How can a binder cover a surface that mixes oily side chains with acids, bases and polar rings? On this putative pterin-4-alpha-carbinolamine dehydratase from Capsulimonas corticalis, the site spans helices and loops, and burying its hydrophobic parts also strips water from nearby charges.

The target sequence is: MISDRENLGMMISTVSFDAIKEGDSRMRYPTLTEAEIEEHLQRVPMWTRDGNMLVRTFQFKDFIQALQFVNQAAETAESINHHPDIDIRYNKVTFRLTTHDSGGLTIHDFELAAASDDFADTILG

The starting nanobody, numbered sequentially along its chain, is: QVQLQESGGGLVQPGGSLRLSCIASGRTESVFRYGWFRQVPGKERTFVSGISYRYEFTYYVNSVKGRFTISRDRAKNTVYLQMNSLKPEDTAVYYCAALLYNSRNYYWGQGTQVTVSS

Computed backbone of the complex, before any changes:
């Protein structure tokens, strides 16, 4: 079995080797408190909280724009190792965000929510 | 290709304050998140505080909430950690970290020592 350290080593060769030691993107963050969630929701006002999930449906001009959005969001999701549940219905894309390993919402969910808003804004012009 | 340089560590008495600085250079526009981590000898590096670069979402580990404040100065490409009401258990090497959009791993600074003792 190829170890996680070999994969980390390959990513280190892409970036500064001296800057990478431990604490990679797989480090689990504690869940946010209710007060923290309320505060962060103010920064992503287009998103709705559904229990332990953040939910937003994006609407685009057509299917091509919807797919462009999904592909851009996918690059960020891979980079931070945090992925949304995605539902695509023609020109509408619904993202559902949660941190399953932590059992609730973490800063990762809000970071991806905000990044997704920017990708959509860029595409819709 | 982001470089991070910490400063501001030192020796302080319990109840004292320190402000850590992290100057970022290189492709800082590609940074998704900055964070502070700390490491006690013989233990793994642990998360302390984070700030998303563009959206300024902030988060703190429970043991530092209300005592530490993360912030940034966009003009200086600098991230700060204001540490108040310091306790002996805050003694550690503090590392600044940056996660880029296209990277699964953090870029790390060299670390700065914080020692809290009477």
């Amino acid at each position: 079995m190829i170890s996680d350290r070999e994969n980390l080593g390959m990513m280190i060769s892409t970036v500064s080797f001296d800057a990478i030691k431990e604490g990679d993107s797989r480090m689990r963050y504690p869940t946010l408190t209710e007060a923290e969630i309320e505060e962060h929701l103010q920064r992503v006002p287009m998103w709705t909280r559904d229990g332990n999930m953040l939910v937003r449906t994006f609407q685009f001009k057509d299917f091509i724009q919807a797919l462009q959005f999904v592909n851009q969001a996918a690059e960020t999701a891979e980079s931070i190792n945090h992925h949304p549940d995605i539902d695509i219905r023609y020109n509408k894309v619904t993202f559902r965000l949660t941190t399953h390993d932590s059992g609730g919402l973490t800063i990762h969910d809000f970071e991806l929510a905000a990044a997704s808003d920017d990708f959509a804004d860029t595409i819709l012009g | 290709q982001v470089q991070l340089q910490e400063s501001g560590g030192g020796l302080v008495q319990p109840g004292g304050s320190l402000r850590l600085s992290c100057i970022a250079s290189g492709r800082t526009e590609s940074v998704f998140r900055y964070g502070w981590f700390r490491q006690v000898p013989g233990k793994e590096r642990t998360f302390v505080s984070g700030i998303s670069y563009r959206y300024e979402f902030t988060y703190y580990v429970n043991s530092v909430k209300g005592r530490f404040t993360i912030s940034r100065d966009r003009a200086k490409n600098t991230v700060y950690l204001q540490m108040n009401s310091l306790k002996p258990e805050d003694t550690a090497v503090y590392y600044c970290a940056a996660l880029l959009y296209n990277s699964r791993n953090y870029y790390w600074g060299q670390g700065t020592q914080v020692t809290v003792s009477s």

All structures are modelled, and each effect on binding comes from a computed interface score rather than an experiment.

Q: The first trial changes F to D at position 57 and Y to V at position 101. In CDR2, F57 lies against target H40, R43, I107, F110 and A114; in CDR3, Y101 touches target T76 and makes a backbone hydrogen bond to S79. What follows?

A: The variant is far inferior by the score, and no reliable pose emerges. Burying aspartate in a largely hydrophobic patch is probably costly, but either substitution could be responsible.

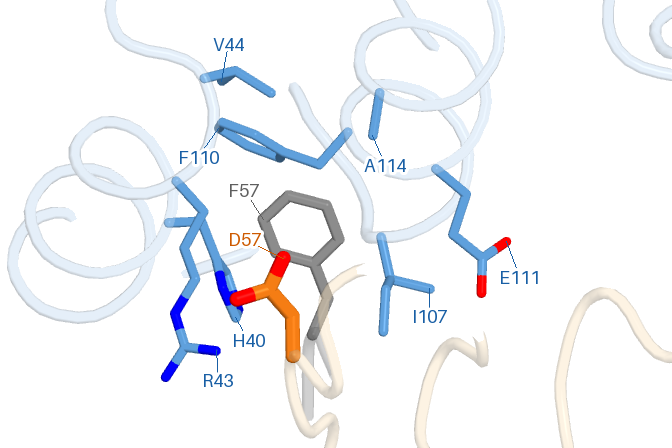
F to D at position 57, overlaid on the earlier pose near target H40, I107 and F110, with the old side chain gray, the new orange and target residues blue. Dashes in these pictures mark polar contacts in a single prediction; the text counts only contacts that most of the models share.

Q: In CDR1, R33 hydrogen-bonds to target H108 and forms a salt bridge with E111. What does R to E at position 33 do?

A: It is far superior by the score and becomes the working design. E33 hydrogen-bonds to target Y29 and H108 and rests against Y29 and I107. The pose shifts, bringing binder Y55 and F57 onto target E111. A shorter hydrogen-bond acceptor may suit this spot better.

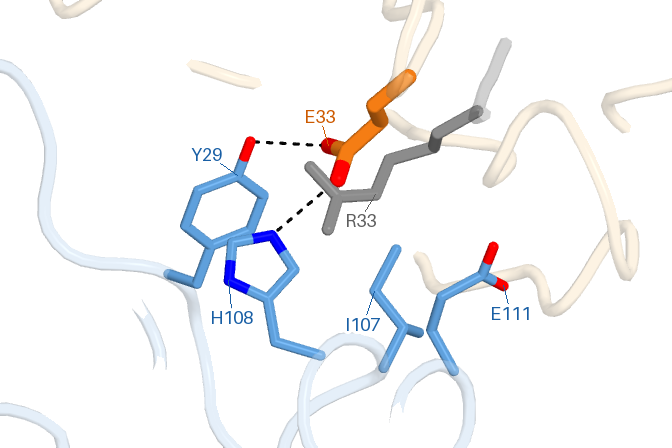
R to E at position 33, with target Y29, H108 and E111.

Q: Binder Y55 covers target E111, A114, A115 and D118, hydrogen-bonding to D118 and, through backbone, R43. F57 fills the adjoining patch. What about Y to N at position 55 with F to L at position 57?

A: By the score this pair is far inferior, leaving no trustworthy pose. Removing both rings probably sacrifices too much buried surface, though their shares cannot be separated.

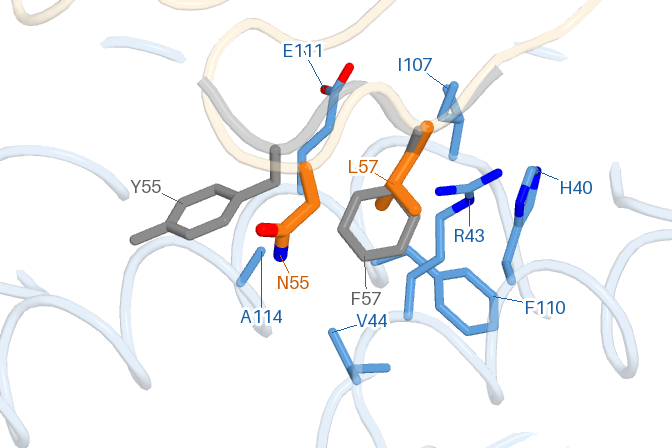
The substitutions at 55 and 57, near target R43, F110 and A114.

Q: Next come T to I at position 28, Y to F at position 34 and L to R at position 99. The first two lack steady target contacts, and L99 grazes target Y29. How do they fare?

A: The trio is superior by the score and is carried forward. R99 lies against target F17 and hydrogen-bonds to Y29 and the I80 backbone, while binder R54 regains a salt bridge with target D118. Arginine's reach may help, but no variant isolates it.

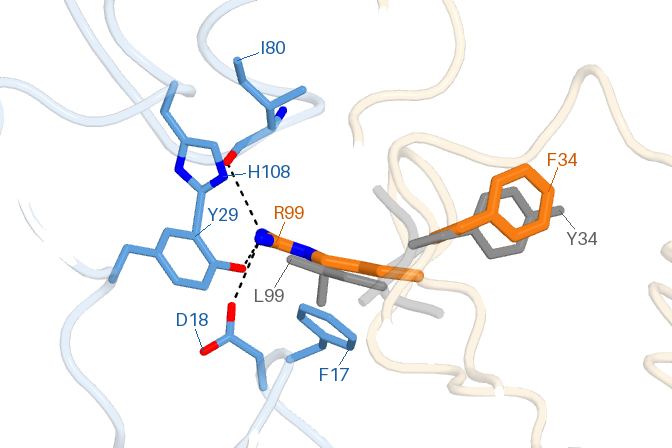
The substitutions at 34 and 99, with target F17, Y29 and I80.

Q: Binder E33 now hydrogen-bonds to target Y29. What happens with E to R at position 33?

A: The reversal is far inferior by the score. R33 makes salt bridges with target E22 and E111 and hydrogen bonds to Y29 and H108, but binder F32 and Y55 lose packing. Arginine seems to gain its partners at the expense of its neighbours' fit.

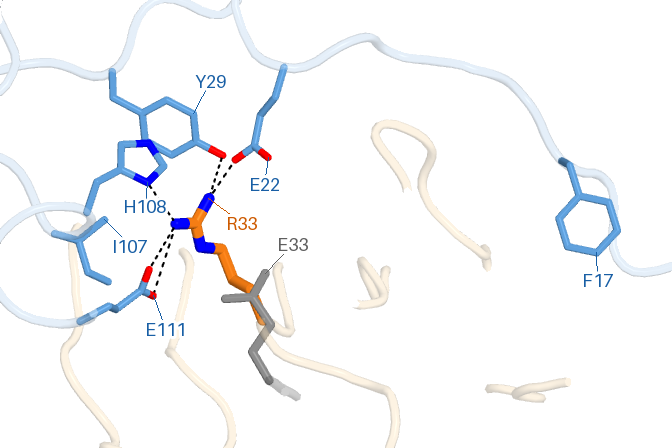
E to R at position 33, with target E22, Y29 and E111.

Q: Binder R104 has no lasting target contact. Does R to V at position 104 matter?

A: The score is essentially unchanged, so the working design stays. V104 only brushes target N81, suggesting that the charge here contributes little.

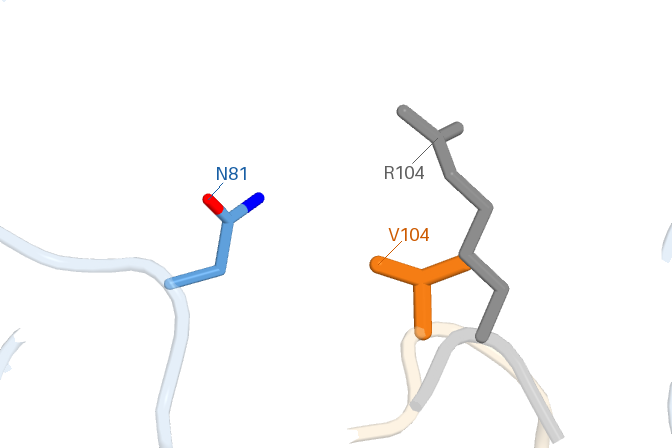
R to V at position 104 near target N81, with the old binder overlaid on the new pose.

Q: Binder F57 contacts target H40, R43, I107, F110, E111 and A114. What does F to Y at position 57 bring?

A: Tyrosine is inferior by the score. It keeps those contacts except A114, and its hydroxyl gains no hydrogen bond, so the patch probably prefers a nonpolar ring.

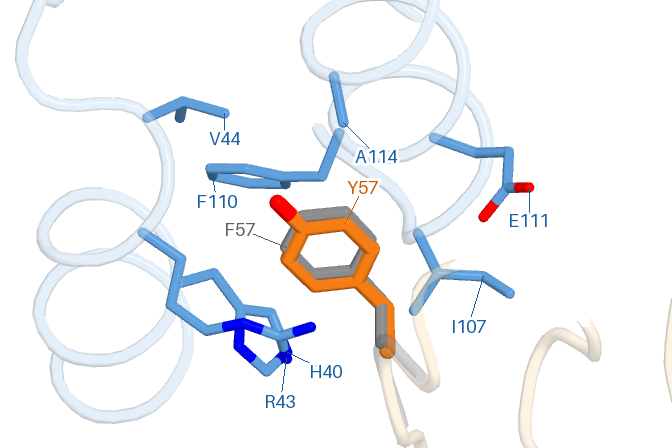
F to Y at position 57, with target H40, F110 and A114.

Q: Binder S52 hydrogen-bonds to target E111. How does S to R at position 52 compare?

A: It ranks as far inferior by the score, without a dependable pose. Despite the opposite charge nearby, arginine likely lacks room.

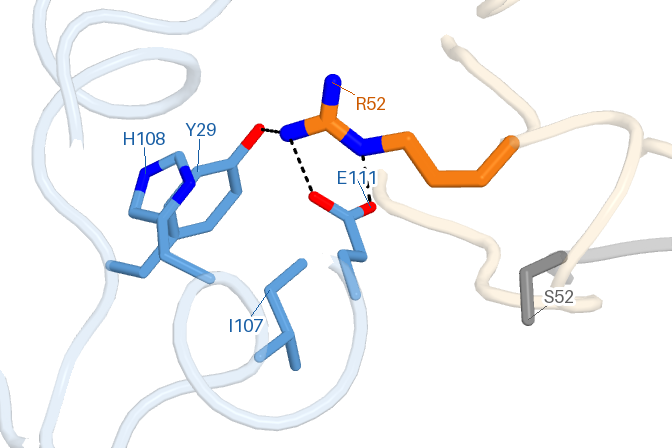
S to R at position 52, with target I107, H108 and E111.

Q: Consider S to G at position 52, N to G at position 102 and Y to K at position 106. S52 bonds to target E111, N102 packs and makes a backbone hydrogen bond at S79, and Y106 touches F17. What results?

A: The score stays about level, and none is kept. G52 scarcely reaches target E111 and K106 has no steady partner, but G102 preserves the bond to S79, which needs no side chain.

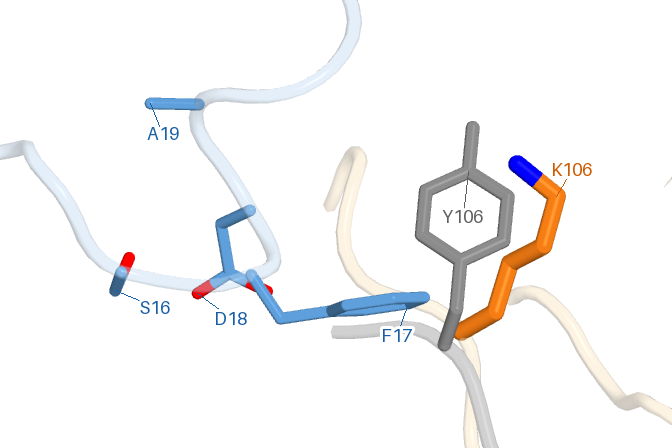
Y to K at position 106, near target F17 and D18.

Q: Neither binder V31 nor N105 holds a target contact. What about V to I at position 31 with N to G at position 105?

A: The pair is neither superior nor inferior by the score and is set aside. Both new residues also lack steady contacts, which may explain the tie.

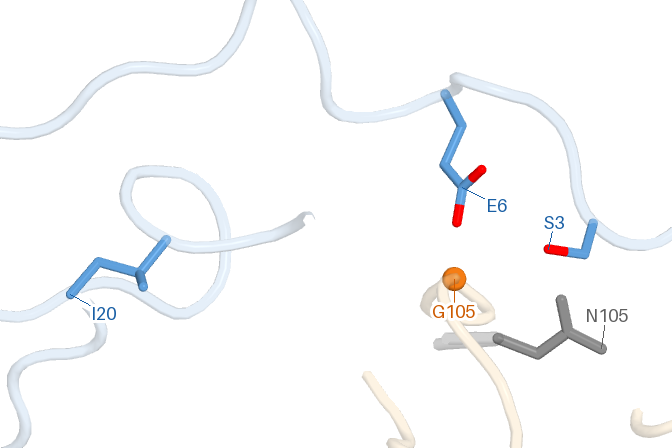
N to G at position 105, near target S3, E6 and I20.

Q: Binder F32 touches target I80, H108 and E111, E33 bonds to Y29, and R54 pairs with D118. What follows F to L at position 32, E to N at position 33 and R to H at position 54?

A: Together they are far inferior by the score. N33 still bonds to target Y29, but L32 loses E111 and H54 loses the salt bridge. Any of the three could contribute.

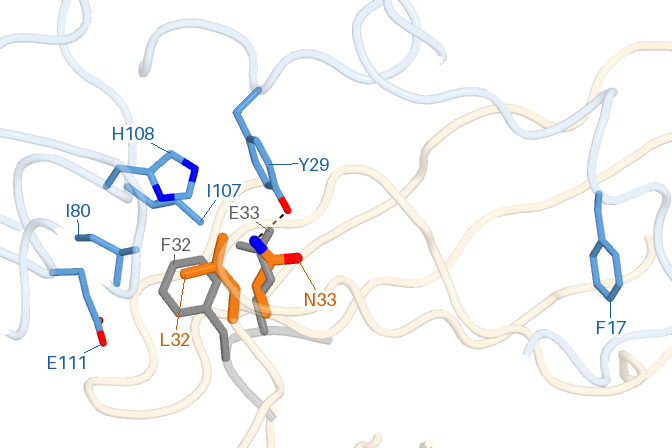
The substitutions at 32 and 33, with target Y29, I80 and H108.

Q: Binder S52 bonds to target E111, while E56 skims R43. How do S to H at position 52 and E to Q at position 56 perform?

A: The score marks them far inferior. Q56 still skims target R43, and H52 hydrogen-bonds to H108 and E111, but binder T58, Y59 and K65 lose contacts. As with arginine, bulk at 52 may disturb the fit, although histidine is not tested alone.

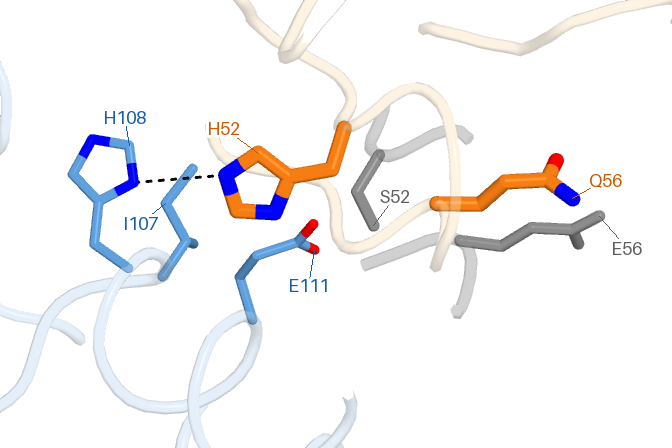
The substitutions at 52 and 56, with target I107, H108 and E111.

Q: Binder E29 and N105 both lack persistent target contacts. What comes of E to F at position 29 with N to G at position 105?

A: This variant is far superior by the score and becomes the working design. Neither new residue contacts the target steadily, so direct contacts cannot explain it. In the shifted pose, framework F47 meets target Y29, and framework E44 pairs with target R26 while approaching the like-charged D24. Altered loop shape is one possible cause.

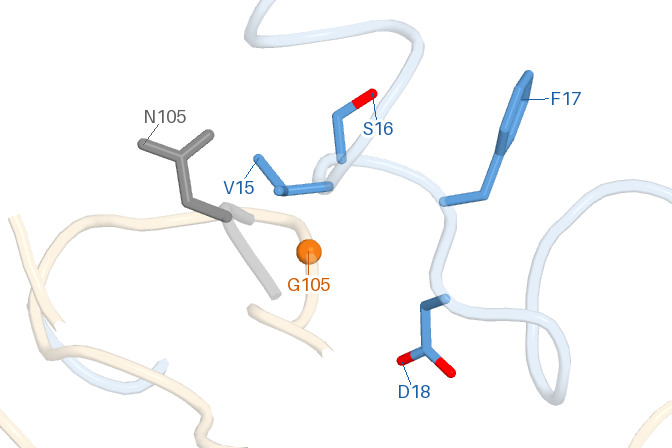
N to G at position 105 near target S16 and F17, with the old binder overlaid on the new pose.

Q: Binder Y101 rests on target S79 and I80. What does Y to V at position 101 do alone?

A: Valine is far inferior by the score. It touches only target S79, and the salt bridges from binder E44 and R54 disappear. The ring probably steadies the pose by reaching target I80.

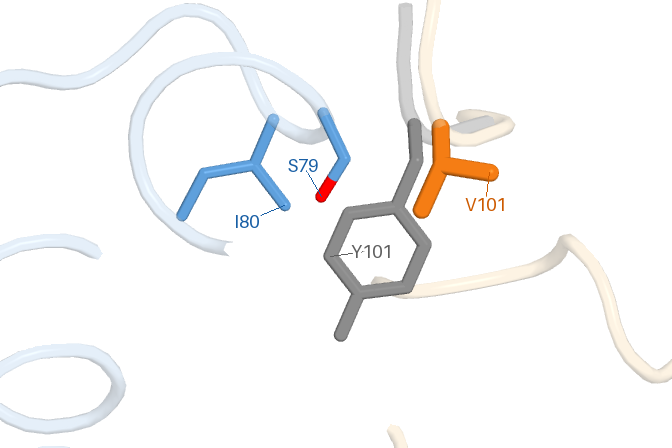
Y to V at position 101 near target S79 and I80, with the old binder overlaid on the new pose.

Q: Binder R104 still has no steady partner. What about R to Y at position 104?

A: By the score, tyrosine is far inferior. Y104 touches target E22, while binder F47 and S52 lose packing on target Y29 and E111. Since valine was tolerated earlier, the ring may be the problem rather than the lost charge, though the contacts leave this uncertain.

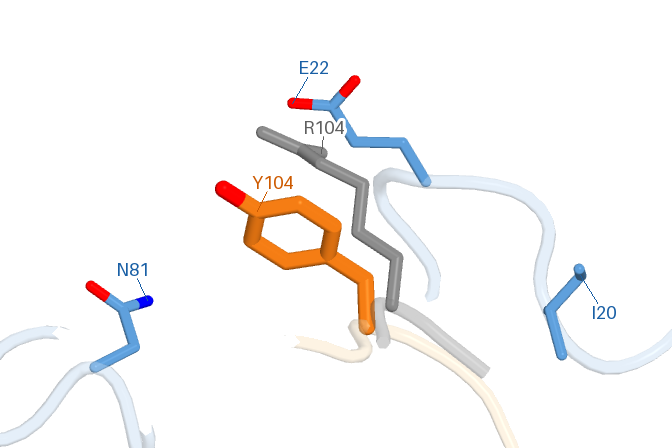
R to Y at position 104, with target I20, E22 and N81.

The best design comes from the thirteenth trial and carries I28, F29, E33, F34, R99 and G105. It is far superior to the start by the score, with a confidently predicted interface.

Its sequence is: QVQLQESGGGLVQPGGSLRLSCIASGRIFSVFEFGWFRQVPGKERTFVSGISYRYEFTYYVNSVKGRFTISRDRAKNTVYLQMNSLKPEDTAVYYCAARLYNSRGYYWGQGTQVTVSS

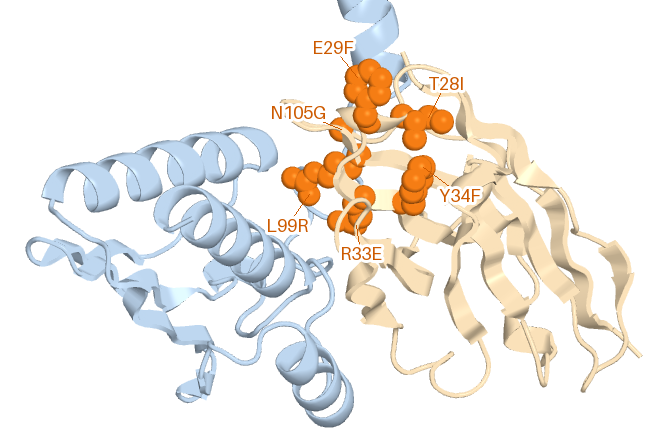
The final complex, with the target pale blue, the binder pale orange and side chains that differ from the start as orange spheres.

For this target, the predictions favor aromatic binder residues: F57 in the patch around target I107 and F110, Y55 across A114 and A115, and F32 and Y101 against I80. They favor glutamate at 33 facing target Y29 and H108, and a small residue at 52 beside E111. Binder R54 and K65 supply modelled salt bridges to target D118 and E36, while the backbone at 102 bonds to S79. They disfavor arginine at 33, bulk at 52, tyrosine at 57 or 104, and valine at 101, even where such a side chain adds contacts of its own.